# Fitting a minibinder to a methionine-rich helical surface

How does a small helical protein grip a surface that offers few polar anchors? The site on this DUF2507 domain-containing protein from Lacticaseibacillus is largely methionine, leucine and phenylalanine, with polar residues at its margins. A 77-residue minibinder has to bury those oily side chains while keeping its own helices packed together.

Target sequence: MADAQYTNLINTEESTPYFGQMMLRDVMIPQLLGQNTSGIMYFAGRDLAVKLPVGDERIPELFAALGLGTLQIGKIKTKLRNYTLSGTPVTTRIKNFKDADFQFEAGLLAQLIQQVLGMTTEAASKVDRHAGTVDFIVSIDPSEEQTIISATRRDRG

Starting binder: SKKERLKKKLEQLKKLLEDKDFESDKSQKKFIKLFTKVLKEMNFEQKLKFLEAFIGSDYKEMRKRLKELIEEMIKEI

Predicted starting complex, target first:
Amino acid sequence: MADAQYTNLINTEESTPYFGQMMLRDVMIPQLLGQNTSGIMYFAGRDLAVKLPVGDERIPELFAALGLGTLQIGKIKTKLRNYTLSGTPVTTRIKNFKDADFQFEAGLLAQLIQQVLGMTTEAASKVDRHAGTVDFIVSIDPSEEQTIISATRRDRG
Amino acid sequence: SKKERLKKKLEQLKKLLEDKDFESDKSQKKFIKLFTKVLKEMNFEQKLKFLEAFIGSDYKEMRKRLKELIEEMIKEI
């Protein structure tokens, strides 16, 4: 169910500058979490999606509102989807960190799609350093059922 | 000494934050490299204060708060 606290936070006009975002994401968090950072961030992204459900067509709006970048929807097939993430939040991290990964974004995207479709969904990411973008390959298994979480939930706390 | 080397790094970080060219890629890459080294010397309370400073919404206020935290560390040496 959507968490009112999270919904209120995402609707604020305040956002962290790109410098602060990358210092948190690529410096502070890895120092605190160590070699487990990528795996933890993937599931942190999935957990956030549960708290901020949106419909398929609004996923790019959520990415923009979260300051993650501009998400472009590519090919959509029954078992496979392609997305590309671009913009200053992406290029800032790529140009400053050779090992920057986008596991948080991959997990968020995978879970948002999974909870709309009700099918097991995973995402892999590939950084294109020349283009300054990230490609997501989203795999969907129609044979494995999952919980659907609706963006139209009632506004009860 | 180790304390003198840390103090020099902290002074360099402060100078970078005061530089009118801080927003340039070159200055930020220098800051990132140097800050990562200093971060290894921080206790948990110091790390939390810096983490909170990076959350800020105003770039000017962020730089000011970071400078204040660096000055606090210099005084504690």

Every structure and outcome here is a prediction, and none rests on a binding measurement. Each round alters the reference, meaning the best design so far, and is compared with it. Substitutions always refer to the binder.

## The hydrophobic center and the Gln31 edge of the target

Round 1, p.Gln28Tyr + p.Phe54Thr, is far inferior by the score. In the reference, binder Gln28 on helix 2 rests against target Phe19, while binder Phe54 on helix 3 spans target Phe19, Gly20, Met23, Leu24 and Met28. The variant cannot be placed with confidence. A small, polar threonine plausibly leaves much of that patch uncovered, but the pair does not separate this effect from the tyrosine's.

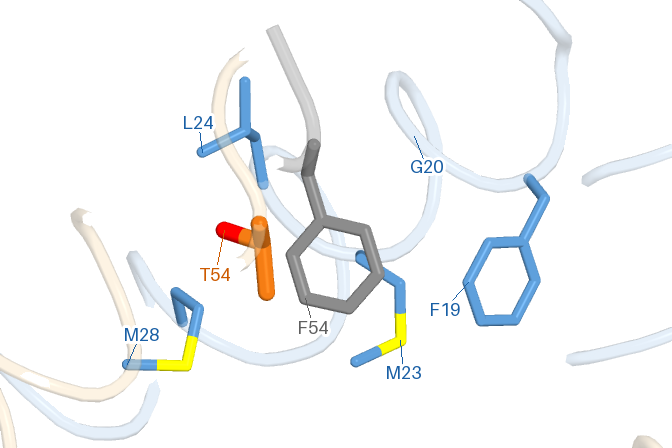
Binder p.Phe54Thr beside target Phe19, Gly20, Met23, Leu24 and Met28, with the old side chain gray, the new one orange and target residues blue. The close-ups each come from a single predicted structure, whose polar contacts are dashed; the text counts only contacts that most of the models share.

In round 2, p.Lys47His proves inferior by the score. The helix 3 lysine lies along target Gln31 and hydrogen-bonds to it. Histidine touches target Gln31 and Leu32 without that bond, and binder Met62 loses target Pro17 and Gly20. The shorter, stiffer side chain may seat the binder differently.

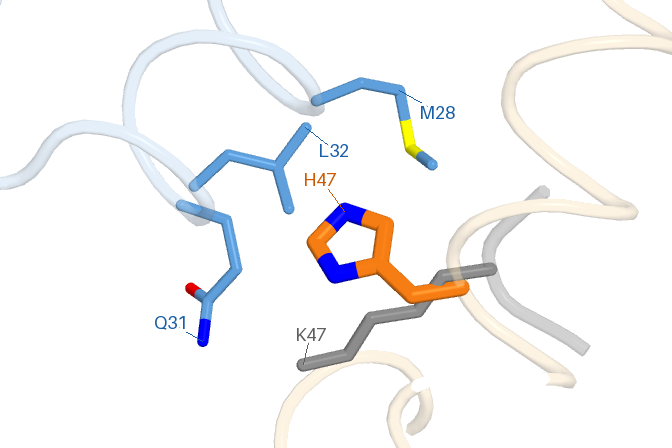
Binder p.Lys47His with target Met28, Gln31 and Leu32.

Round 3 introduces p.Met62Phe, which the score rates far inferior. From helix 4, the methionine fits against target Pro17, Phe19 and Gly20; with phenylalanine, no reliable complex emerges. A flexible chain can follow the backbone exposed at a glycine, where a rigid ring probably lacks room.

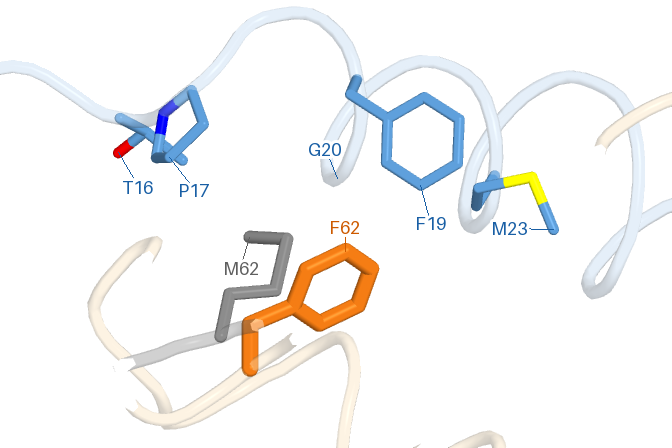
Binder p.Met62Phe with target Thr16, Pro17, Phe19, Gly20 and Met23.

With p.Lys47Val, round 4 is inferior by the score. Valine reaches only target Leu32, giving up both the hydrogen bond and the packing with target Gln31. Taken with histidine, this suggests that lysine's length and flexibility are useful here.

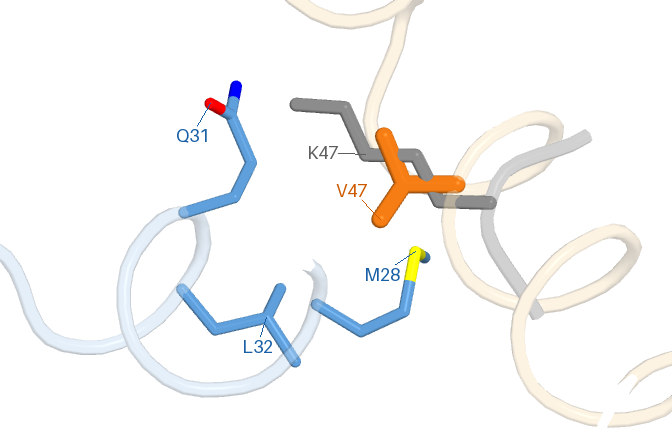
Binder p.Lys47Val with target Met28, Gln31 and Leu32.

The round 5 substitution, p.Phe35Val, comes out far inferior by the score. The helix 2 ring covers target Met23, Val27 and Met28, and the valine variant has no dependable docking geometry. Valine is hydrophobic too, but presumably too small to bridge these residues. The starting design remains the reference.

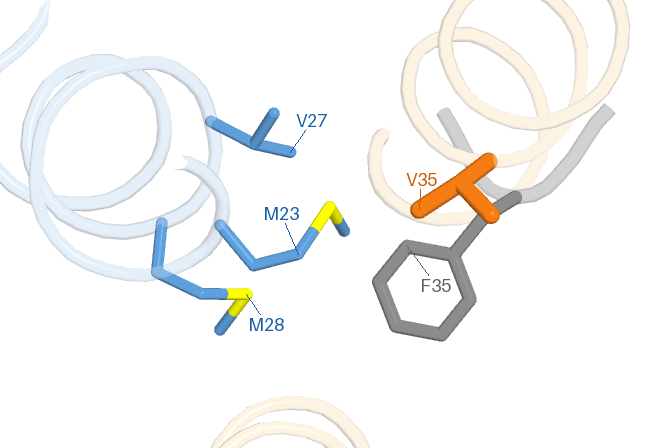
Binder p.Phe35Val with target Met23, Val27 and Met28.

## Side chains around target Leu24, Met28 and Phe19

Round 6 makes p.Ile55Ala and is far superior by the score. Isoleucine, at the end of helix 3, touches target Leu24 and forms a backbone hydrogen bond to target Thr16. Alanine keeps the bond and drops the leucine contact, while binder Leu39 gains target Val27. Removing branched bulk may let the helix settle more comfortably, and alanine also favors helical structure. This becomes the reference.

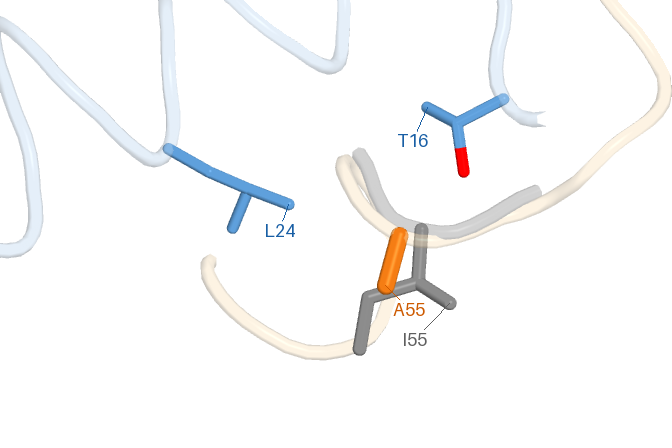
Binder p.Ile55Ala with target Thr16 and Leu24.

For round 7, p.Leu39Val is superior by the score. The helix 2 leucine meets target Val27, Met28 and Gln31, and valine retains the latter two. Binder Lys47 and Leu51 now register contacts with target Met28, suggesting that the shorter side chain lets its neighbors close around the methionine. Val39 is carried forward.

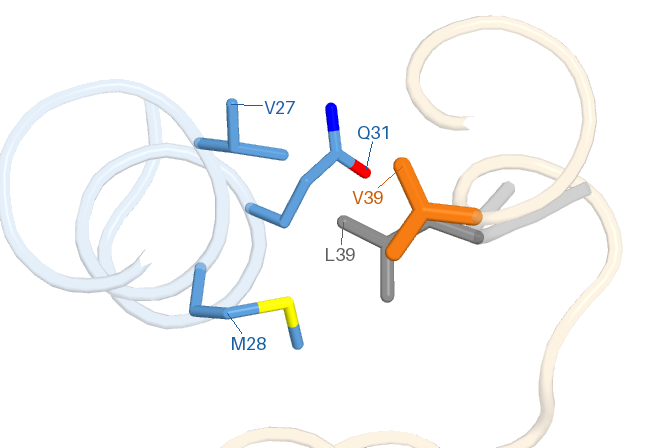
Binder p.Leu39Val with target Val27, Met28 and Gln31.

Round 8, p.Gln28Phe, is by the score far inferior. The ring keeps glutamine's contact with target Phe19 and adds target Met22. However, binder Ile32 loses that same methionine, and binder Ala55 loses its bond to target Thr16. An aromatic here seems to displace existing interactions, a reading also compatible with the tyrosine in round 1.

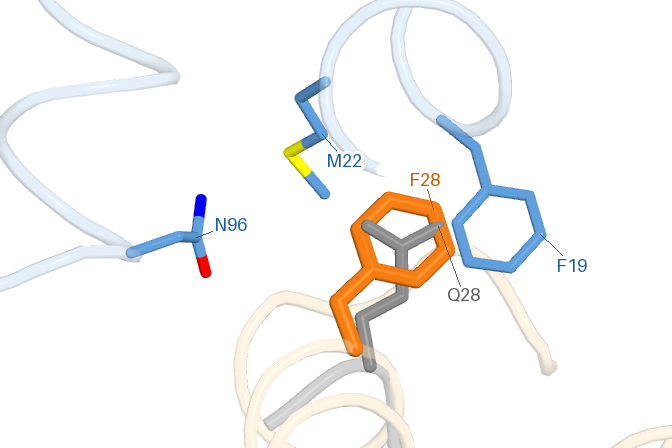
Binder p.Gln28Phe with target Phe19, Met22 and Asn96.

In round 9, the score finds p.Lys47Ile + p.Ser57His inferior. Binder Lys47 by now lies against target Met28, Gln31 and Leu32, without its earlier hydrogen bond; isoleucine keeps only Gln31. In the binder loop, Ser57 grazes target Ser15, Thr16 and Pro17, and histidine only the latter two. Binder Ile32 gains target Phe19, but binder Phe54 loses it, binder Met62 loses target Gly20, and the Ala55 bond to target Thr16 disappears. Reduced reach at position 47 would fit the earlier rounds, though either substitution could be responsible.

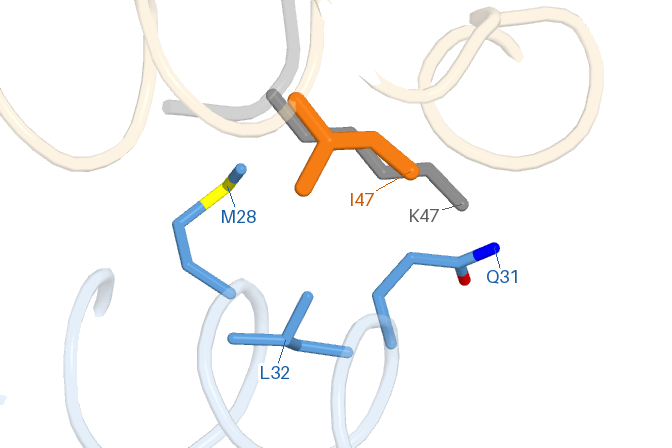
Binder p.Lys47Ile with target Met28, Gln31 and Leu32.

Round 10 combines p.Phe31Tyr + p.Ile32Trp, with a far inferior result by the score. On helix 2, binder Phe31 contacts target Phe19 and Met23, and binder Ile32 nestles among target Met22, Asn96 and Phe97. The variant's placement is too uncertain to assign contacts. A buried hydroxyl, an oversized indole or both could explain this.

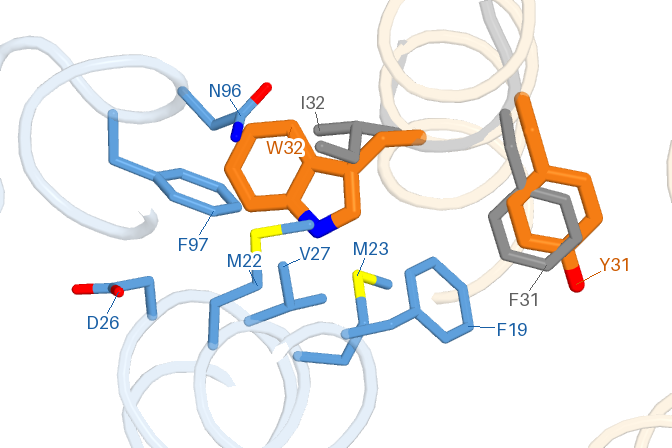
Binder p.Phe31Tyr + p.Ile32Trp, overlaid on the earlier design's pose, with target Phe19, Met22, Met23, Asp26, Val27, Asn96 and Phe97.

Round 11, p.Phe50Tyr, scores as far inferior. The helix 3 phenylalanine leans on target Met28, and adding a single hydroxyl leaves the model without a trustworthy arrangement of the two chains. The likely cost is forcing a polar group into a tight, nonpolar space with no hydrogen-bond partner.

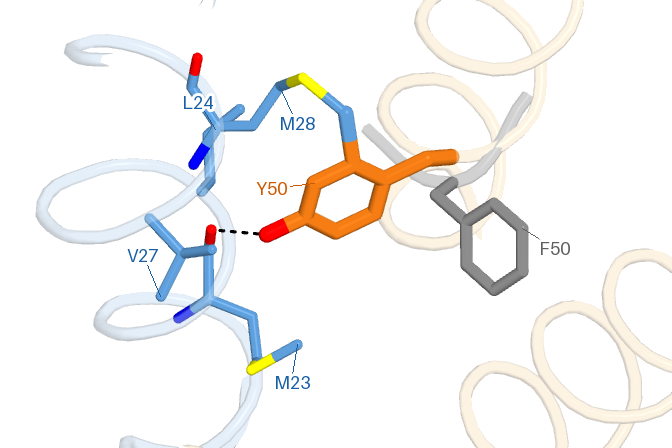
Binder p.Phe50Tyr with target Met23, Leu24, Val27 and Met28.

## The target's Leu32 rim and the Pro17 and Phe97 flanks

Round 12 brings p.Phe44Trp, about level with the reference by the score. Both rings contact only target Leu32 from helix 3, so the extra bulk probably extends into open space. Phe44 stays.

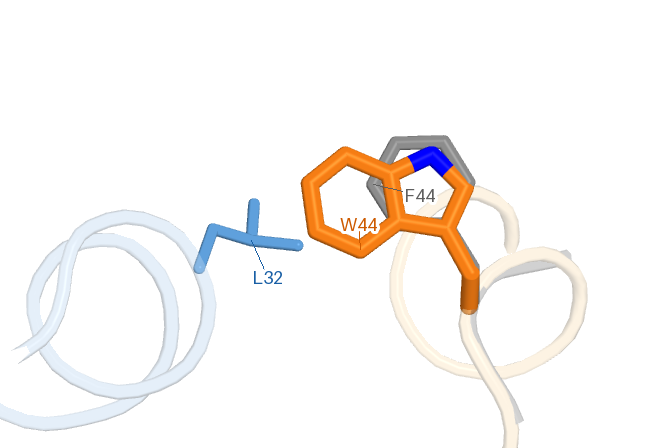
Binder p.Phe44Trp with target Leu32.

The round 13 pair, p.Leu51Val + p.Tyr59Met, is superior by the score. On helix 3, valine keeps leucine's contacts with target Leu24 and Met28 and relinquishes target Leu32. On helix 4, methionine takes over tyrosine's contacts with target Pro17 and Phe19. No new contact accounts for the gain. Less crowding or a more pliable fit might, but neither substitution can be credited alone. Both enter the reference.

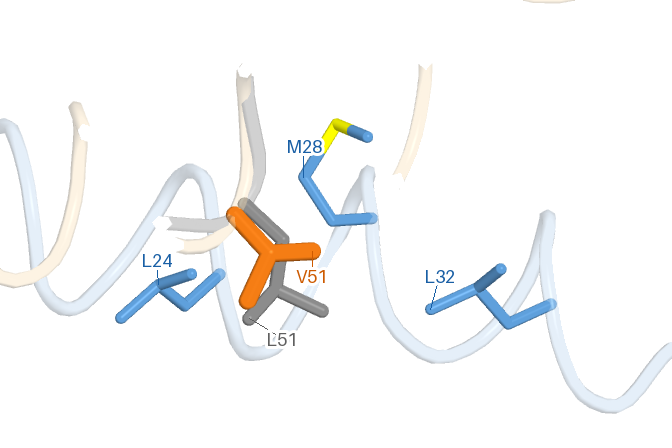
Binder p.Leu51Val with target Leu24, Met28 and Leu32.

In round 14, p.Leu66Ile leaves the score essentially unchanged. Either isomer only brushes target Phe19 from helix 4, so the position of the branch appears to matter little. The reference keeps leucine.

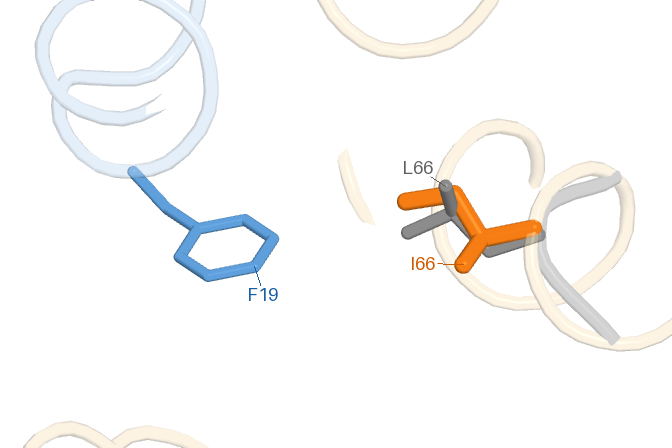
Binder p.Leu66Ile with target Phe19.

Round 15, p.Ile32Asp, turns out far inferior by the score. Isoleucine's contacts with target Met22, Asn96 and Phe97 give way to aspartate's with target Met23 and Phe97. Two hydrogen bonds also vanish: binder Lys29 to the backbone of target Lys95, and the binder Ala55 backbone to target Thr16. Stripping water from a carboxylate among nonpolar side chains is costly, and probably shifts the binder.

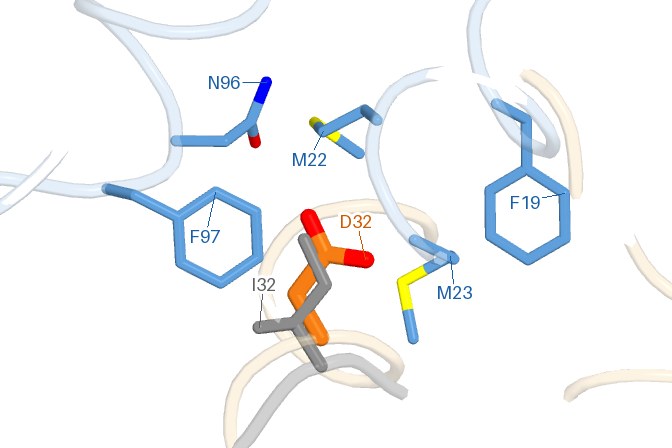
Binder p.Ile32Asp with target Phe19, Met22, Met23, Asn96 and Phe97.

With p.Phe44Tyr, round 16 is roughly equivalent by the score and is not retained. The contact with target Leu32 persists, and a hydrogen bond appearing between binder Ser57 and target Glu14 brings no evident benefit. Position 44 accepts the hydroxyl that position 50 does not, presumably because it is more exposed to water.

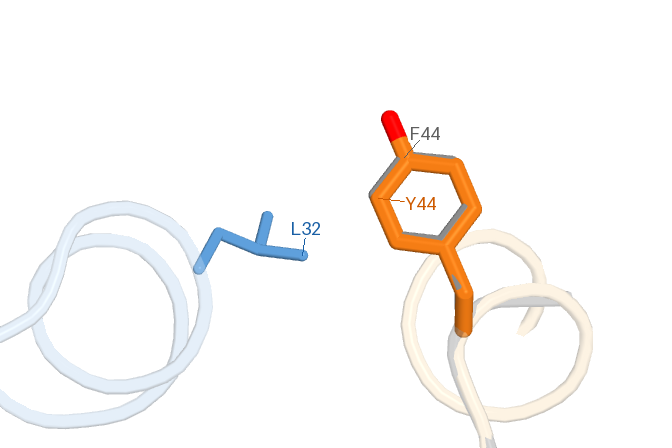
Binder p.Phe44Tyr with target Leu32.

## The assembled interface

The best design is the round 13 reference, carrying p.Leu39Val + p.Leu51Val + p.Ile55Ala + p.Tyr59Met. It is far superior to the start by the score, and its interface is predicted with confidence.

Final binder: SKKERLKKKLEQLKKLLEDKDFESDKSQKKFIKLFTKVVKEMNFEQKLKFVEAFAGSDMKEMRKRLKELIEEMIKEI

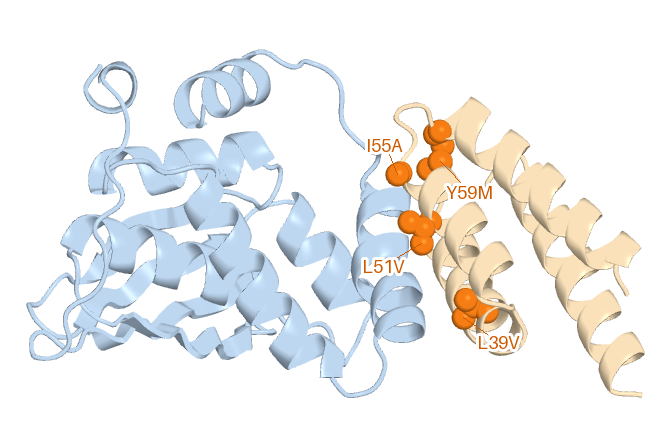
The whole final complex, with the target pale blue, the binder pale orange and side chains that differ from the start shown as orange spheres.

The predictions favor a phenylalanine-rich center. Binder Phe31, Phe35, Phe50 and Phe54 together cover target Phe19, Met23, Leu24, Val27 and Met28. The evidence is direct for Phe35 and Phe50, and comes only from paired substitutions for Phe31 and Phe54. Around these rings, compact side chains fare well: alanine at binder position 55, valine at 39, and valine at 51 when accompanied by Met59.

On the flanks, the models favor flexible binder Met62 over target Pro17 and Gly20, aliphatic binder Ile32 beside target Met22 and Phe97, and the long reach of binder Lys47 near target Met28 and Leu32. The modelled polar anchors join binder Asp25 and Lys29 to target Lys95, and the backbone of binder Ala55 and Gly56 to target Thr16. Binder position 44 tolerates each aromatic tried, and 66 takes leucine or isoleucine.

The predictions argue against aromatic rings at binder positions 28 and 62, a small side chain at 35, a shorter one at 47, a hydroxyl at 50 and a negative charge at 32.